Designing a minibinder against an HTH gntR-type domain-containing protein

How does a small protein hold on to a surface built largely from β-strands? Exposed backbone groups can form hydrogen bonds with a partner, but they must give up water to do so, and the side chains around them mix hydrocarbon with charge. That is the problem posed by this site on the target, an HTH gntR-type domain-containing protein.

Target sequence: MTNTPPTPIPSSSHRPVSLTPPASRLRHALLEMLADEAVGHGARLPSERQMMASLGTTRITLREALMQLEAEGRIYRENRRGWFVSPPRLHYDLLACLPFREMVESQQRKADTRLVEARRFPAPPRVAARLGIREGTPVYRIARARRVDGRPVLYVEHHLRTDCFPGILEHDLETHSLTELYRSHYGMRVSRVSFELCSTVLDEQAADALRAAAGGPAQRVTRINYDQNGRAIDCDDELWRHDAIELTLSAAPQSGS

Starting binder, 63 residues: MSDKDEIWEFDLQPGQGLPIFPPQVTLYDTDGELPAEEVKVKIVRKKDGSIEVFIDIVYPPED

Computed backbone of the complex, before any changes:
Amino acid sequence: MTNTPPTPIPSSSHRPVSLTPPASRLRHALLEMLADEAVGHGARLPSERQMMASLGTTRITLREALMQLEAEGRIYRENRRGWFVSPPRLHYDLLACLPFREMVESQQRKADTRLVEARRFPAPPRVAARLGIREGTPVYRIARARRVDGRPVLYVEHHLRTDCFPGILEHDLETHSLTELYRSHYGMRVSRVSFELCSTVLDEQAADALRAAAGGPAQRVTRINYDQNGRAIDCDDELWRHDAIELTLSAAPQSGS
Amino acid sequence: MSDKDEIWEFDLQPGQGLPIFPPQVTLYDTDGELPAEEVKVKIVRKKDGSIEVFIDIVYPPED
């Protein structure tokens, strides 16, 4: 029996950027401010000018500390609205592959979805490669912006093979789970899923949908669903705000309902 | 930093856990059983130190 876990990944040489001593002290002070019971999740921090004055620091030093807290997922920025305290991360269980609404509601949070676009679209090179089709072959492109407790956190582009899903654009794509539609209306069961995970930044379209700054931090989750015959039937490109999720692989729900 | 990408590939076995820095991925044990037929994991640390994770999950056939 060779059930020995694989050798752990060596510590990456990709280390967080070390803060200067003044910025490190400032980060500590900001963490104490965030720990104050009066500061709740989603609360807006004082303006940068107010923080400079009250903490006796420069803009450069303050920005360095704030950017580190952002990288740690403690705060987030809304374009033209300033800095906010990050809410708790959702657990995103890749093995369970729950529909978005069910995933969010099983964690006692509220989900909603806005349809951004739904149309036929020539397959971009990356999509075509993942689906095993010729670049430019028509696909259905469904773009959705999804919120948790009223906060937009996910911009997703679904690319569906048109030959698998005739008529799918005529469904109410704001309320229906695509994988549920695949099963109920198309007789297609997802038998295999591939994920690609990396850190990235928000492009302009995603940033607009999320009320975030373009170039702001994001986590990309790319998902390819395969039907019961092993054919790739869709490719989903998910861009999450950096502080929104913790990815897990688990068969059992976590205790603490 | 390494002059080339570092690559790890393995099949996830019951009882295995894997600490992964960004993206934040946590693997959990399910009483020694996986509800999937197969879970393959590939981790790539690029030359710049960034990490990409690839996961391929095969589910059991339905009855």
């Amino acid at each position: 029996m060779t059930n020995t876990p694989p050798t752990p990944i060596p510590s990456s040489s990709h280390r967080p950027v070390s803060l200067t001593p003044p910025a490190s002290r400032l980060r500590h002070a900001l963490l104490e401010m965030l720990a104050d019971e009066a500061v709740g999740h989603g609360a807006r921090l004082p303006s940068e000018r107010q923080m400079m004055a009250s903490l006796g620091t420069t803009r450069i030093t303050l920005r360095e500390a704030l950017m580190q807290l952002e990288a740690e997922g403690r705060i987030y920025r809304e374009n033209r609205r300033g800095w906010f305290v990050s809410p708790p991360r959702l657990h995103y269980d890749l093995l369970a592959c729950l529909p978005f609404r069910e995933m969010v509601e099983s964690q006692q949070r509220k989900a909603d979805t806005r349809l951004v676009e739904a149309r036929r679209f020539p397959a971009p090179p990356r999509v075509a490669a993942r689906l095993g089709i010729r670049e430019g072959t028509p696909v259905y492109r469904i773009a959705r912006a999804r919120r948790v407790d009223g906060r937009p956190v996910l911009y997703v582009e679904h690319h569906l093979r048109t030959d698998c899903f005739p008529g799918i654009l005529e469904h109410d794509l704001e309320t229906h789970s695509l994988t549920e539609l695949y099963r109920s209306h198309y007789g297609m069961r997802v038998s295999r899923v591939s994920f690609e995970l990396c850190s990235t930044v928000l492009d302009e379209q995603a940033a607009d949908a999320l009320r975030a700054a373009a170039g702001g931090p994001a986590q990309r989750v790319t998902r390819i669903n395969y039907d019961q015959n092993g054919r790739a039937i869709d490719c989903d490109d998910e861009l999450w705000r950096h502080d929104a999720i913790e990815l897990t692989l688990s068969a059992a729900p976590q205790s603490g309902s | 930093m390494s002059d080339k990408d570092e690559i790890w590939e393995f099949d996830l076995q019951p009882g295995q856990g894997l600490p992964i820095f960004p993206p934040q991925v946590t693997l959990y044990d399910t009483d020694g059983e996986l509800p999937a037929e197969e879970v393959k994991v590939k981790i790539v640390r690029k030359k710049d130190g960034s990490i990409e994770v690839f996961i391929d999950i095969v589910y059991p056939p339905e009855d």

All structures and effects on binding described here come from computation, not experiment. In the starting model, the binder's fifth strand pairs with the target strand running from Ser191 to Leu197, while its third strand pairs with target Leu247 and Leu249. Every change is made in the binder, and each mutant is built from and compared with the baseline, the best design so far.

What does Pro22→Thr/Ile57→Phe do to the starting design? It is predicted to weaken binding greatly. Binder Pro22 sits in a loop and only grazes target Ser199. Binder Ile57, on the fifth strand, rests against target Leu95 and Phe195 and shares a backbone hydrogen bond with Val193. A phenyl ring may be too bulky there, but the mutant cannot be placed reliably on the target, and the two changes cannot be judged separately. Neither is kept.

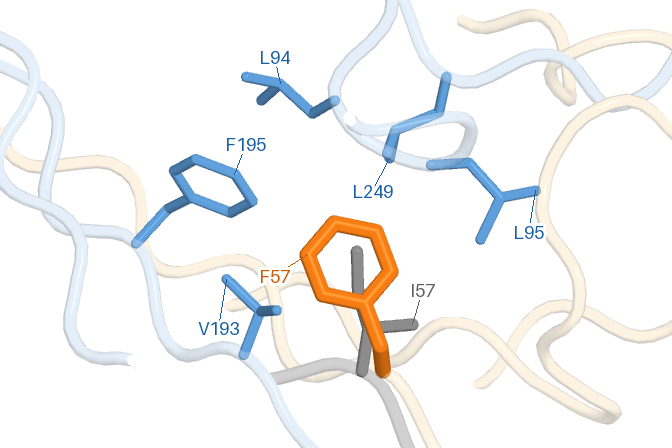
Ile57→Phe is laid onto the earlier pose near target Leu95, Val193 and Phe195, with the old side chain gray, the new one orange and target residues blue. Only one of the repeated predictions is pictured each time, with dashes for its possible hydrogen bonds; the text follows the consensus of the predictions, so the two can differ.

How does Pro23→Gln/Tyr28→Asn fare? Predicted binding is about the same, so the baseline stands. The binder's loop residue Pro23 lies against target Leu197 and Cys198, and its third-strand Tyr28 against target Thr248 and Ser250. Both polar replacements make only glancing contact. The original packing at these positions seems dispensable, although opposing effects could be cancelling.

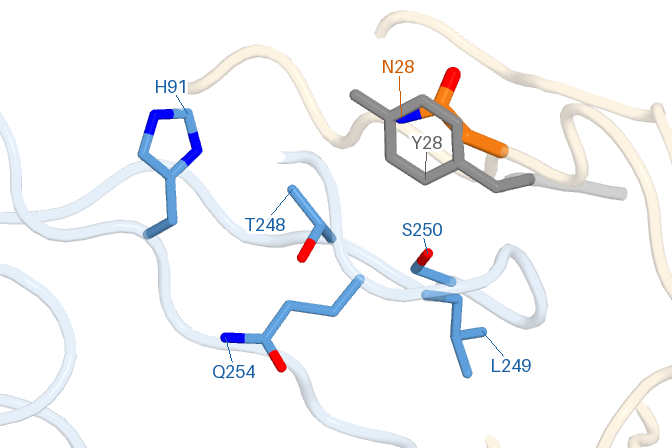
Tyr28→Asn is shown with target Thr248, Leu249 and Ser250.

What follows from Pro35→Phe? The mutant is predicted to bind worse and is set aside. Binder Pro35 tucks its compact ring against the target's loop residues Leu95 and Ala251. Phenylalanine offers more hydrophobic surface but finds no lasting contact. The binder shifts, and although its Tyr59 gains contact with target Val193, its Phe10 leaves target Pro6.

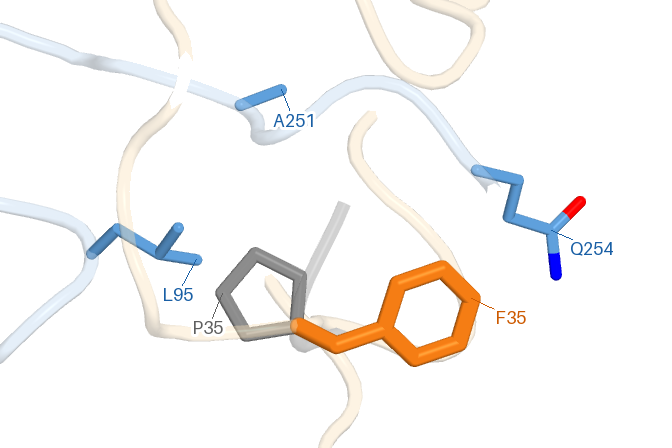
Pro35→Phe is shown with target Leu95, Ala251 and Gln254.

And what of Pro35→Trp? This too is computed to be unfavorable. The indole reaches target Ala251 and Ala252 but does not keep proline's contact with Leu95. The binder moves, and its Pro23, Val25 and Tyr28 lose target Cys198, Leu247 and Thr248, respectively. Both aromatic mutants suggest that a large ring cannot fit here without displacing the binder, and proline stays.

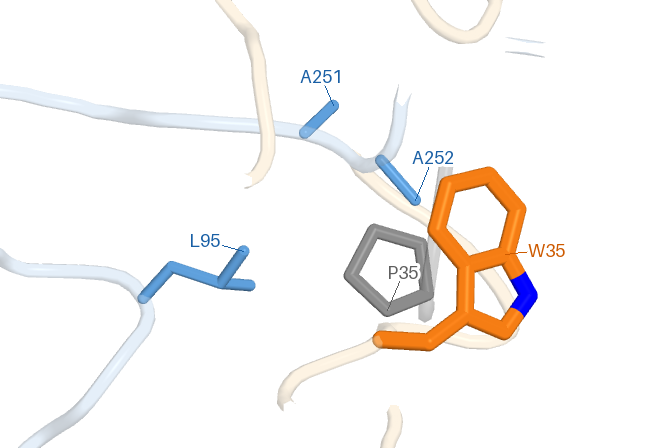
Pro35→Trp appears beside target Leu95, Ala251 and Ala252.

What is the effect of Ile57→Ser/Tyr59→Phe? The pair is predicted to weaken binding severely and is dropped. Serine lacks the hydrocarbon that binder Ile57 sets against target Leu95 and Phe195. Phenylalanine lacks the hydroxyl with which binder Tyr59 hydrogen-bonds to the backbone of target Leu95. Either loss could loosen this end of the fifth strand, but no trustworthy arrangement of the complex emerges to show which matters.

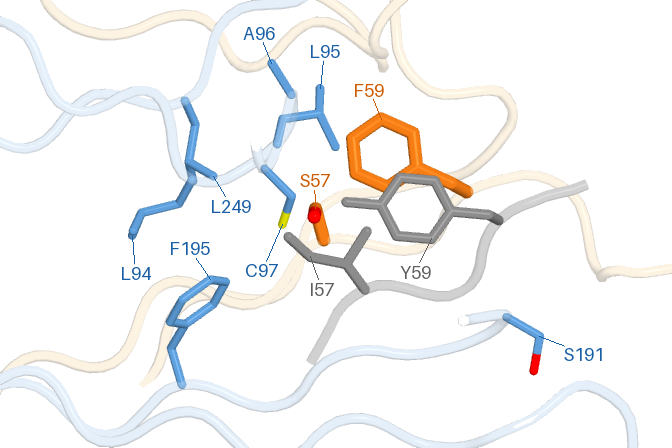
Ile57→Ser/Tyr59→Phe is laid onto the earlier pose among target Leu95, Ser191 and Phe195.

How does Phe10→Ser/Phe54→Leu compare with the baseline? It is predicted to bind worse and is not kept. Binder Phe10, on the first strand, touches target Pro6, while binder Phe54, on the fifth, lies against target Glu196. Removing both rings plausibly reduces the buried surface, but the mutant's placement is too uncertain for its contacts to be read.

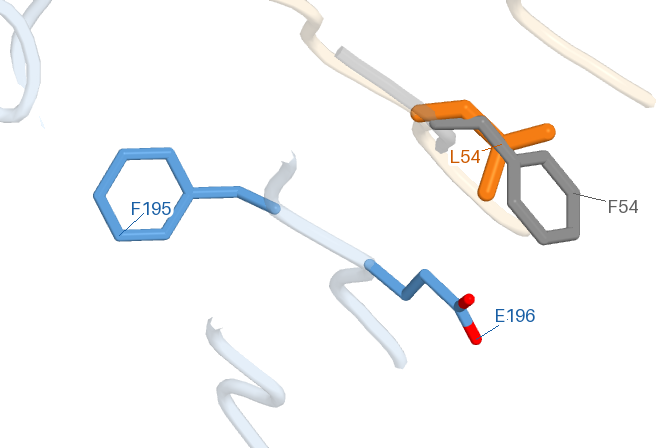
Phe54→Leu is shown with target Phe195 and Glu196.

What happens with Phe54→Ile/Glu62→Asp? The combination is computed to be unfavorable, leaving the baseline in place. Binder Ile54 only brushes target Glu196. Near the binder's C-terminus, Asp62 preserves the salt bridges that glutamate makes with target Arg183 and Arg189. The binder also shifts and loses contacts with target Pro6, Cys198 and Ala251. Since the charge pairing survives, the missing ring is the likelier cause, though it is not tested alone.

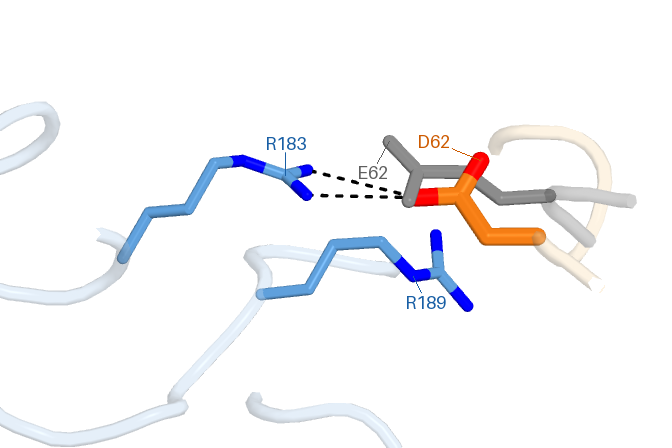
Glu62→Asp is shown with target Arg183 and Arg189.

What does Gln24→Asp/Thr26→Val do? It is predicted to strengthen binding greatly, and both changes enter the baseline. Beforehand, binder Gln24 and Thr26 tie the third strand to the target through backbone hydrogen bonds, both with Leu247 and the threonine also with Leu249. The threonine additionally hydrogen-bonds to target Glu246. Afterwards, binder Asp24 touches target Ser11, and binder Val26 has no consistent partner.

The explanation seems to lie in a rearrangement, because the binder's second strand takes over the pairing. Its Leu18 bonds to the backbone of target Leu249, and its Ile20 bonds to that of target Leu247 while nestling against target Leu197. The changes may therefore work by disfavoring one strand pairing and admitting a better one. Neither can take the credit alone.

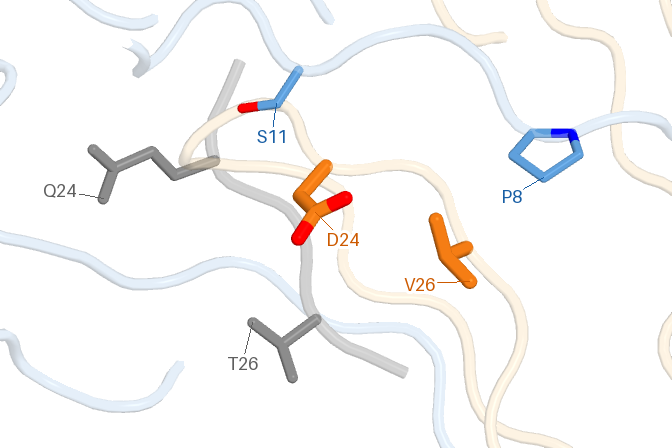
Gln24→Asp/Thr26→Val is shown near target Pro8 and Ser11, with the old binder laid onto the new pose.

How does this baseline respond to Phe21→Tyr? The change is predicted to weaken binding and is discarded. Binder Phe21, on the second strand, contacts target Gln219, His242 and Leu247 and pairs with the backbone of Leu247. Tyrosine lies against target Glu246 instead, and binder Ile20, Pro22 and Asp24 each lose a contact. A hydroxyl needs water or a hydrogen-bond partner, which may keep the ring from settling as before.

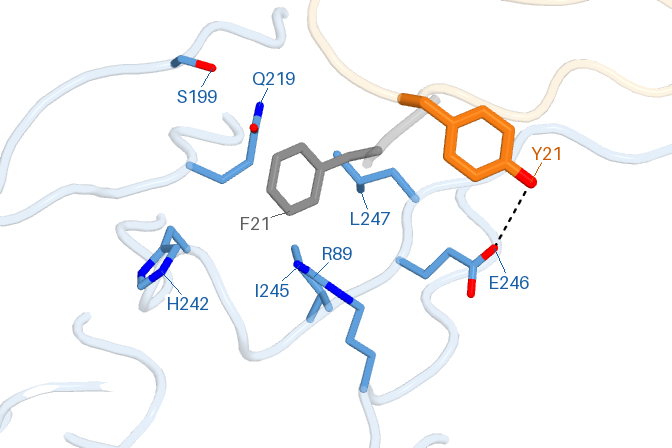
Phe21→Tyr is shown among target Gln219, His242, Glu246 and Leu247.

What comes of Pro22→Arg/Phe54→Leu? This mutant is predicted to bind far worse, and neither change is kept. In the baseline, binder Pro22 rests against target Arg89 and Glu246, whereas arginine merely skims target Cys198 and Ser199. Binder Leu54 still touches target Glu196, but the binder moves and its Leu18 and Ile20 lose their backbone hydrogen bonds. Losing proline's rigidity or bringing a positive charge near target Arg89 could be responsible, and the leucine may contribute.

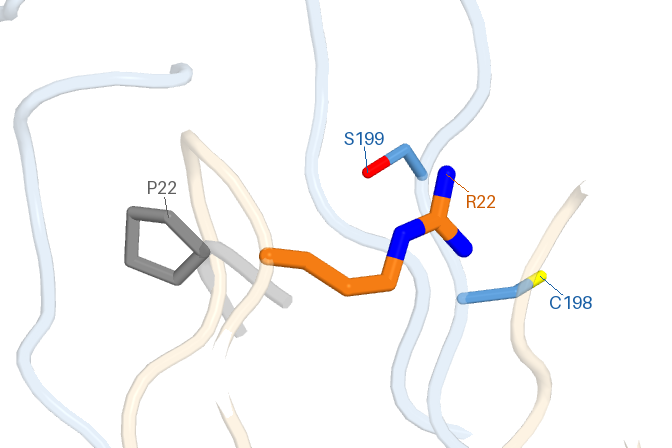
Pro22→Arg is shown near target Cys198 and Ser199, with the old binder laid onto the new pose.

What about Ile20→Glu? It is computed to be strongly unfavorable, so isoleucine stays. Binder Ile20 fits against target Leu197, Leu247 and Thr248, while glutamate holds no stable contact at all. Burying a carboxylate between leucines is costly, which probably drives the second strand away. Consistent with that, binder Leu18 loses its backbone bond, and binder Leu27 and Tyr28 return to target Leu249 and Thr248, as in the starting design.

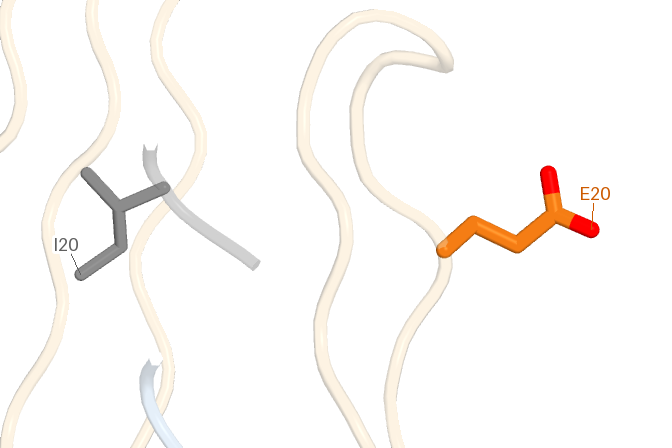
Ile20→Glu is shown with the old binder laid onto the new pose and no target residue close enough to draw.

How does Pro19→Gly affect the complex? It is predicted to strengthen binding and joins the baseline. Both residues make only slight contact with target Leu247 and Thr248, so direct contacts do not explain the gain. Nearby, binder Leu18 now leans on target Leu249, binder Ile20 loses target Thr248, and binder Phe21 trades target Gln219 and His242 for Glu196's fellow acidic residue, Glu246. Proline restricts the backbone and has no amide hydrogen, so removing it may let the second strand settle more comfortably.

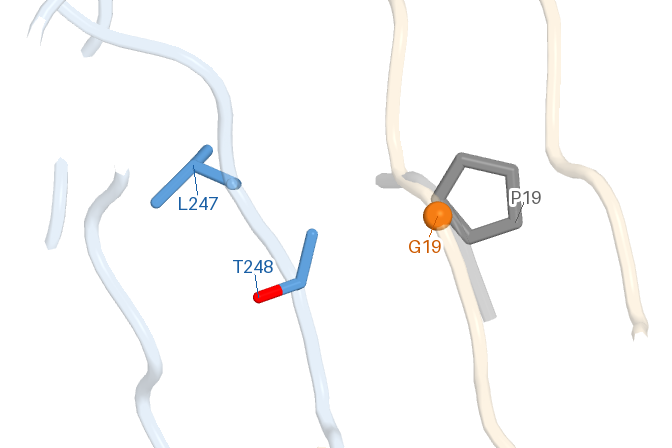
Pro19→Gly is shown with target Leu247 and Thr248.

What is the result of Glu52→Phe? It is computed to be roughly neutral and is not adopted. Binder Glu52, on the fifth strand, sits close to target Glu196, another negative charge. Phenylalanine removes that pairing and touches target Cys198. This looks like a gain on paper, but the repulsion may be mild, perhaps because water screens it.

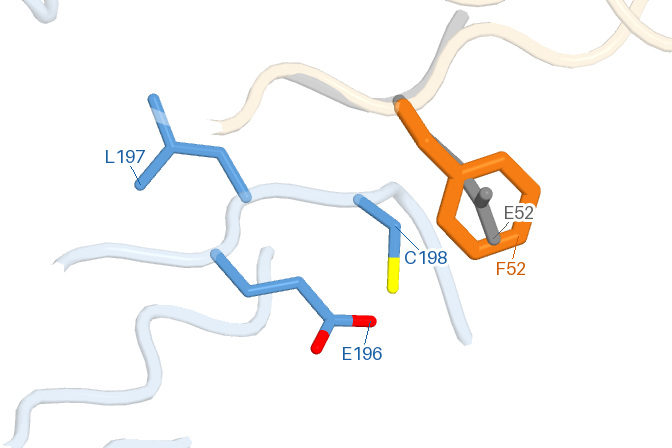
Glu52→Phe appears beside target Glu196, Leu197 and Cys198.

Where does Gly19→Ile leave the design? Predicted binding is essentially unchanged, and glycine stays. Isoleucine reaches target Glu246, while binder Phe21 moves from that residue to target Arg89. Since a branched side chain does about as well as none, the earlier gain at position 19 probably comes from removing proline and owes little to glycine's small size.

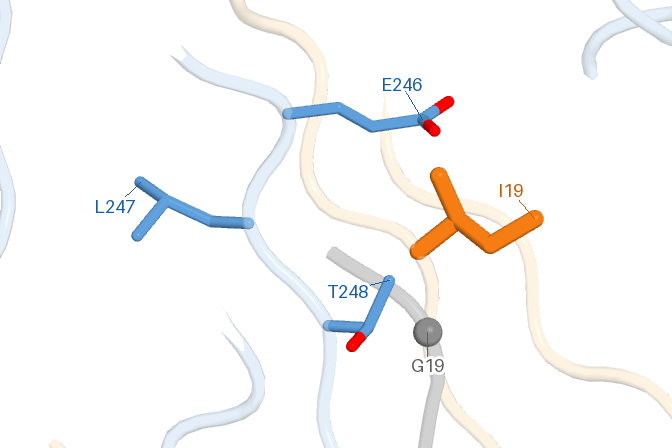
Gly19→Ile is shown with target Glu246, Leu247 and Thr248.

What does Glu52→Trp do? It makes no appreciable difference to predicted binding, and the baseline is retained. Tryptophan removes the like-charge pairing and lies across target Glu196 and Cys198. As with phenylalanine, extra contact here brings no evident benefit, which suggests that this position contributes little.

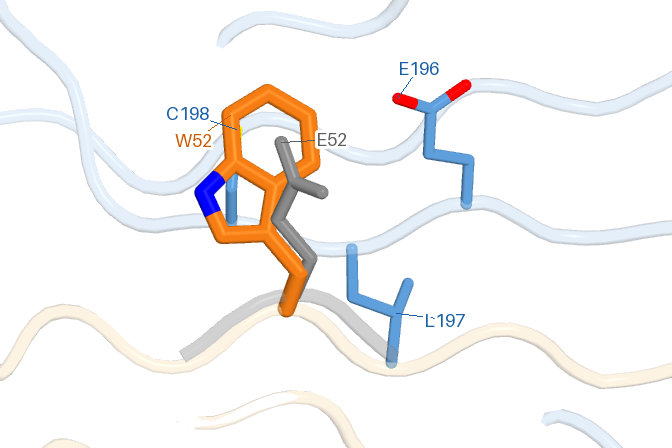
Glu52→Trp is shown near target Glu196, Leu197 and Cys198, with the old binder laid onto the new pose.

The best design overall carries Pro19→Gly/Gln24→Asp/Thr26→Val. It is predicted to bind far better than the starting design, and its interface is modelled with confidence.

Final sequence: MSDKDEIWEFDLQPGQGLGIFPPDVVLYDTDGELPAEEVKVKIVRKKDGSIEVFIDIVYPPED

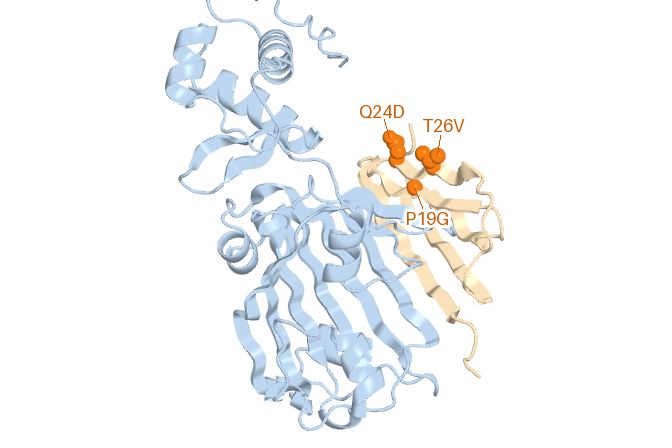
The whole final complex is shown with the target pale blue, the binder pale orange and the side chains that differ from the start as orange spheres.

What, then, does this target want from a binder? The predictions favor backbone pairing along two target strands, supported by hydrophobic side chains. On one side, binder Leu18 and Ile20 pair with target Leu249 and Leu247, an arrangement that appears when Asp24 and Val26 are introduced together. On the other, binder Val53, Ile55, Ile57 and Tyr59 follow the target from Leu197 to Ser191, with the tyrosine also bonding to the backbone of target Leu95. Acidic binder residues at 56 and 62 meet target Arg192 and Arg189.

Within the binder, the predictions favor an aliphatic side chain at 20, phenylalanine over tyrosine at 21, compact proline at 35, and glycine or isoleucine at 19. Keeping Pro22, Phe54, Ile57 and Tyr59 looks prudent, though that evidence comes only from paired changes, while position 52 accepts glutamate or a large aromatic about equally. The choices to avoid are a negative charge at 20, a bulky ring at 35 and a proline at 19, within the pairing strand.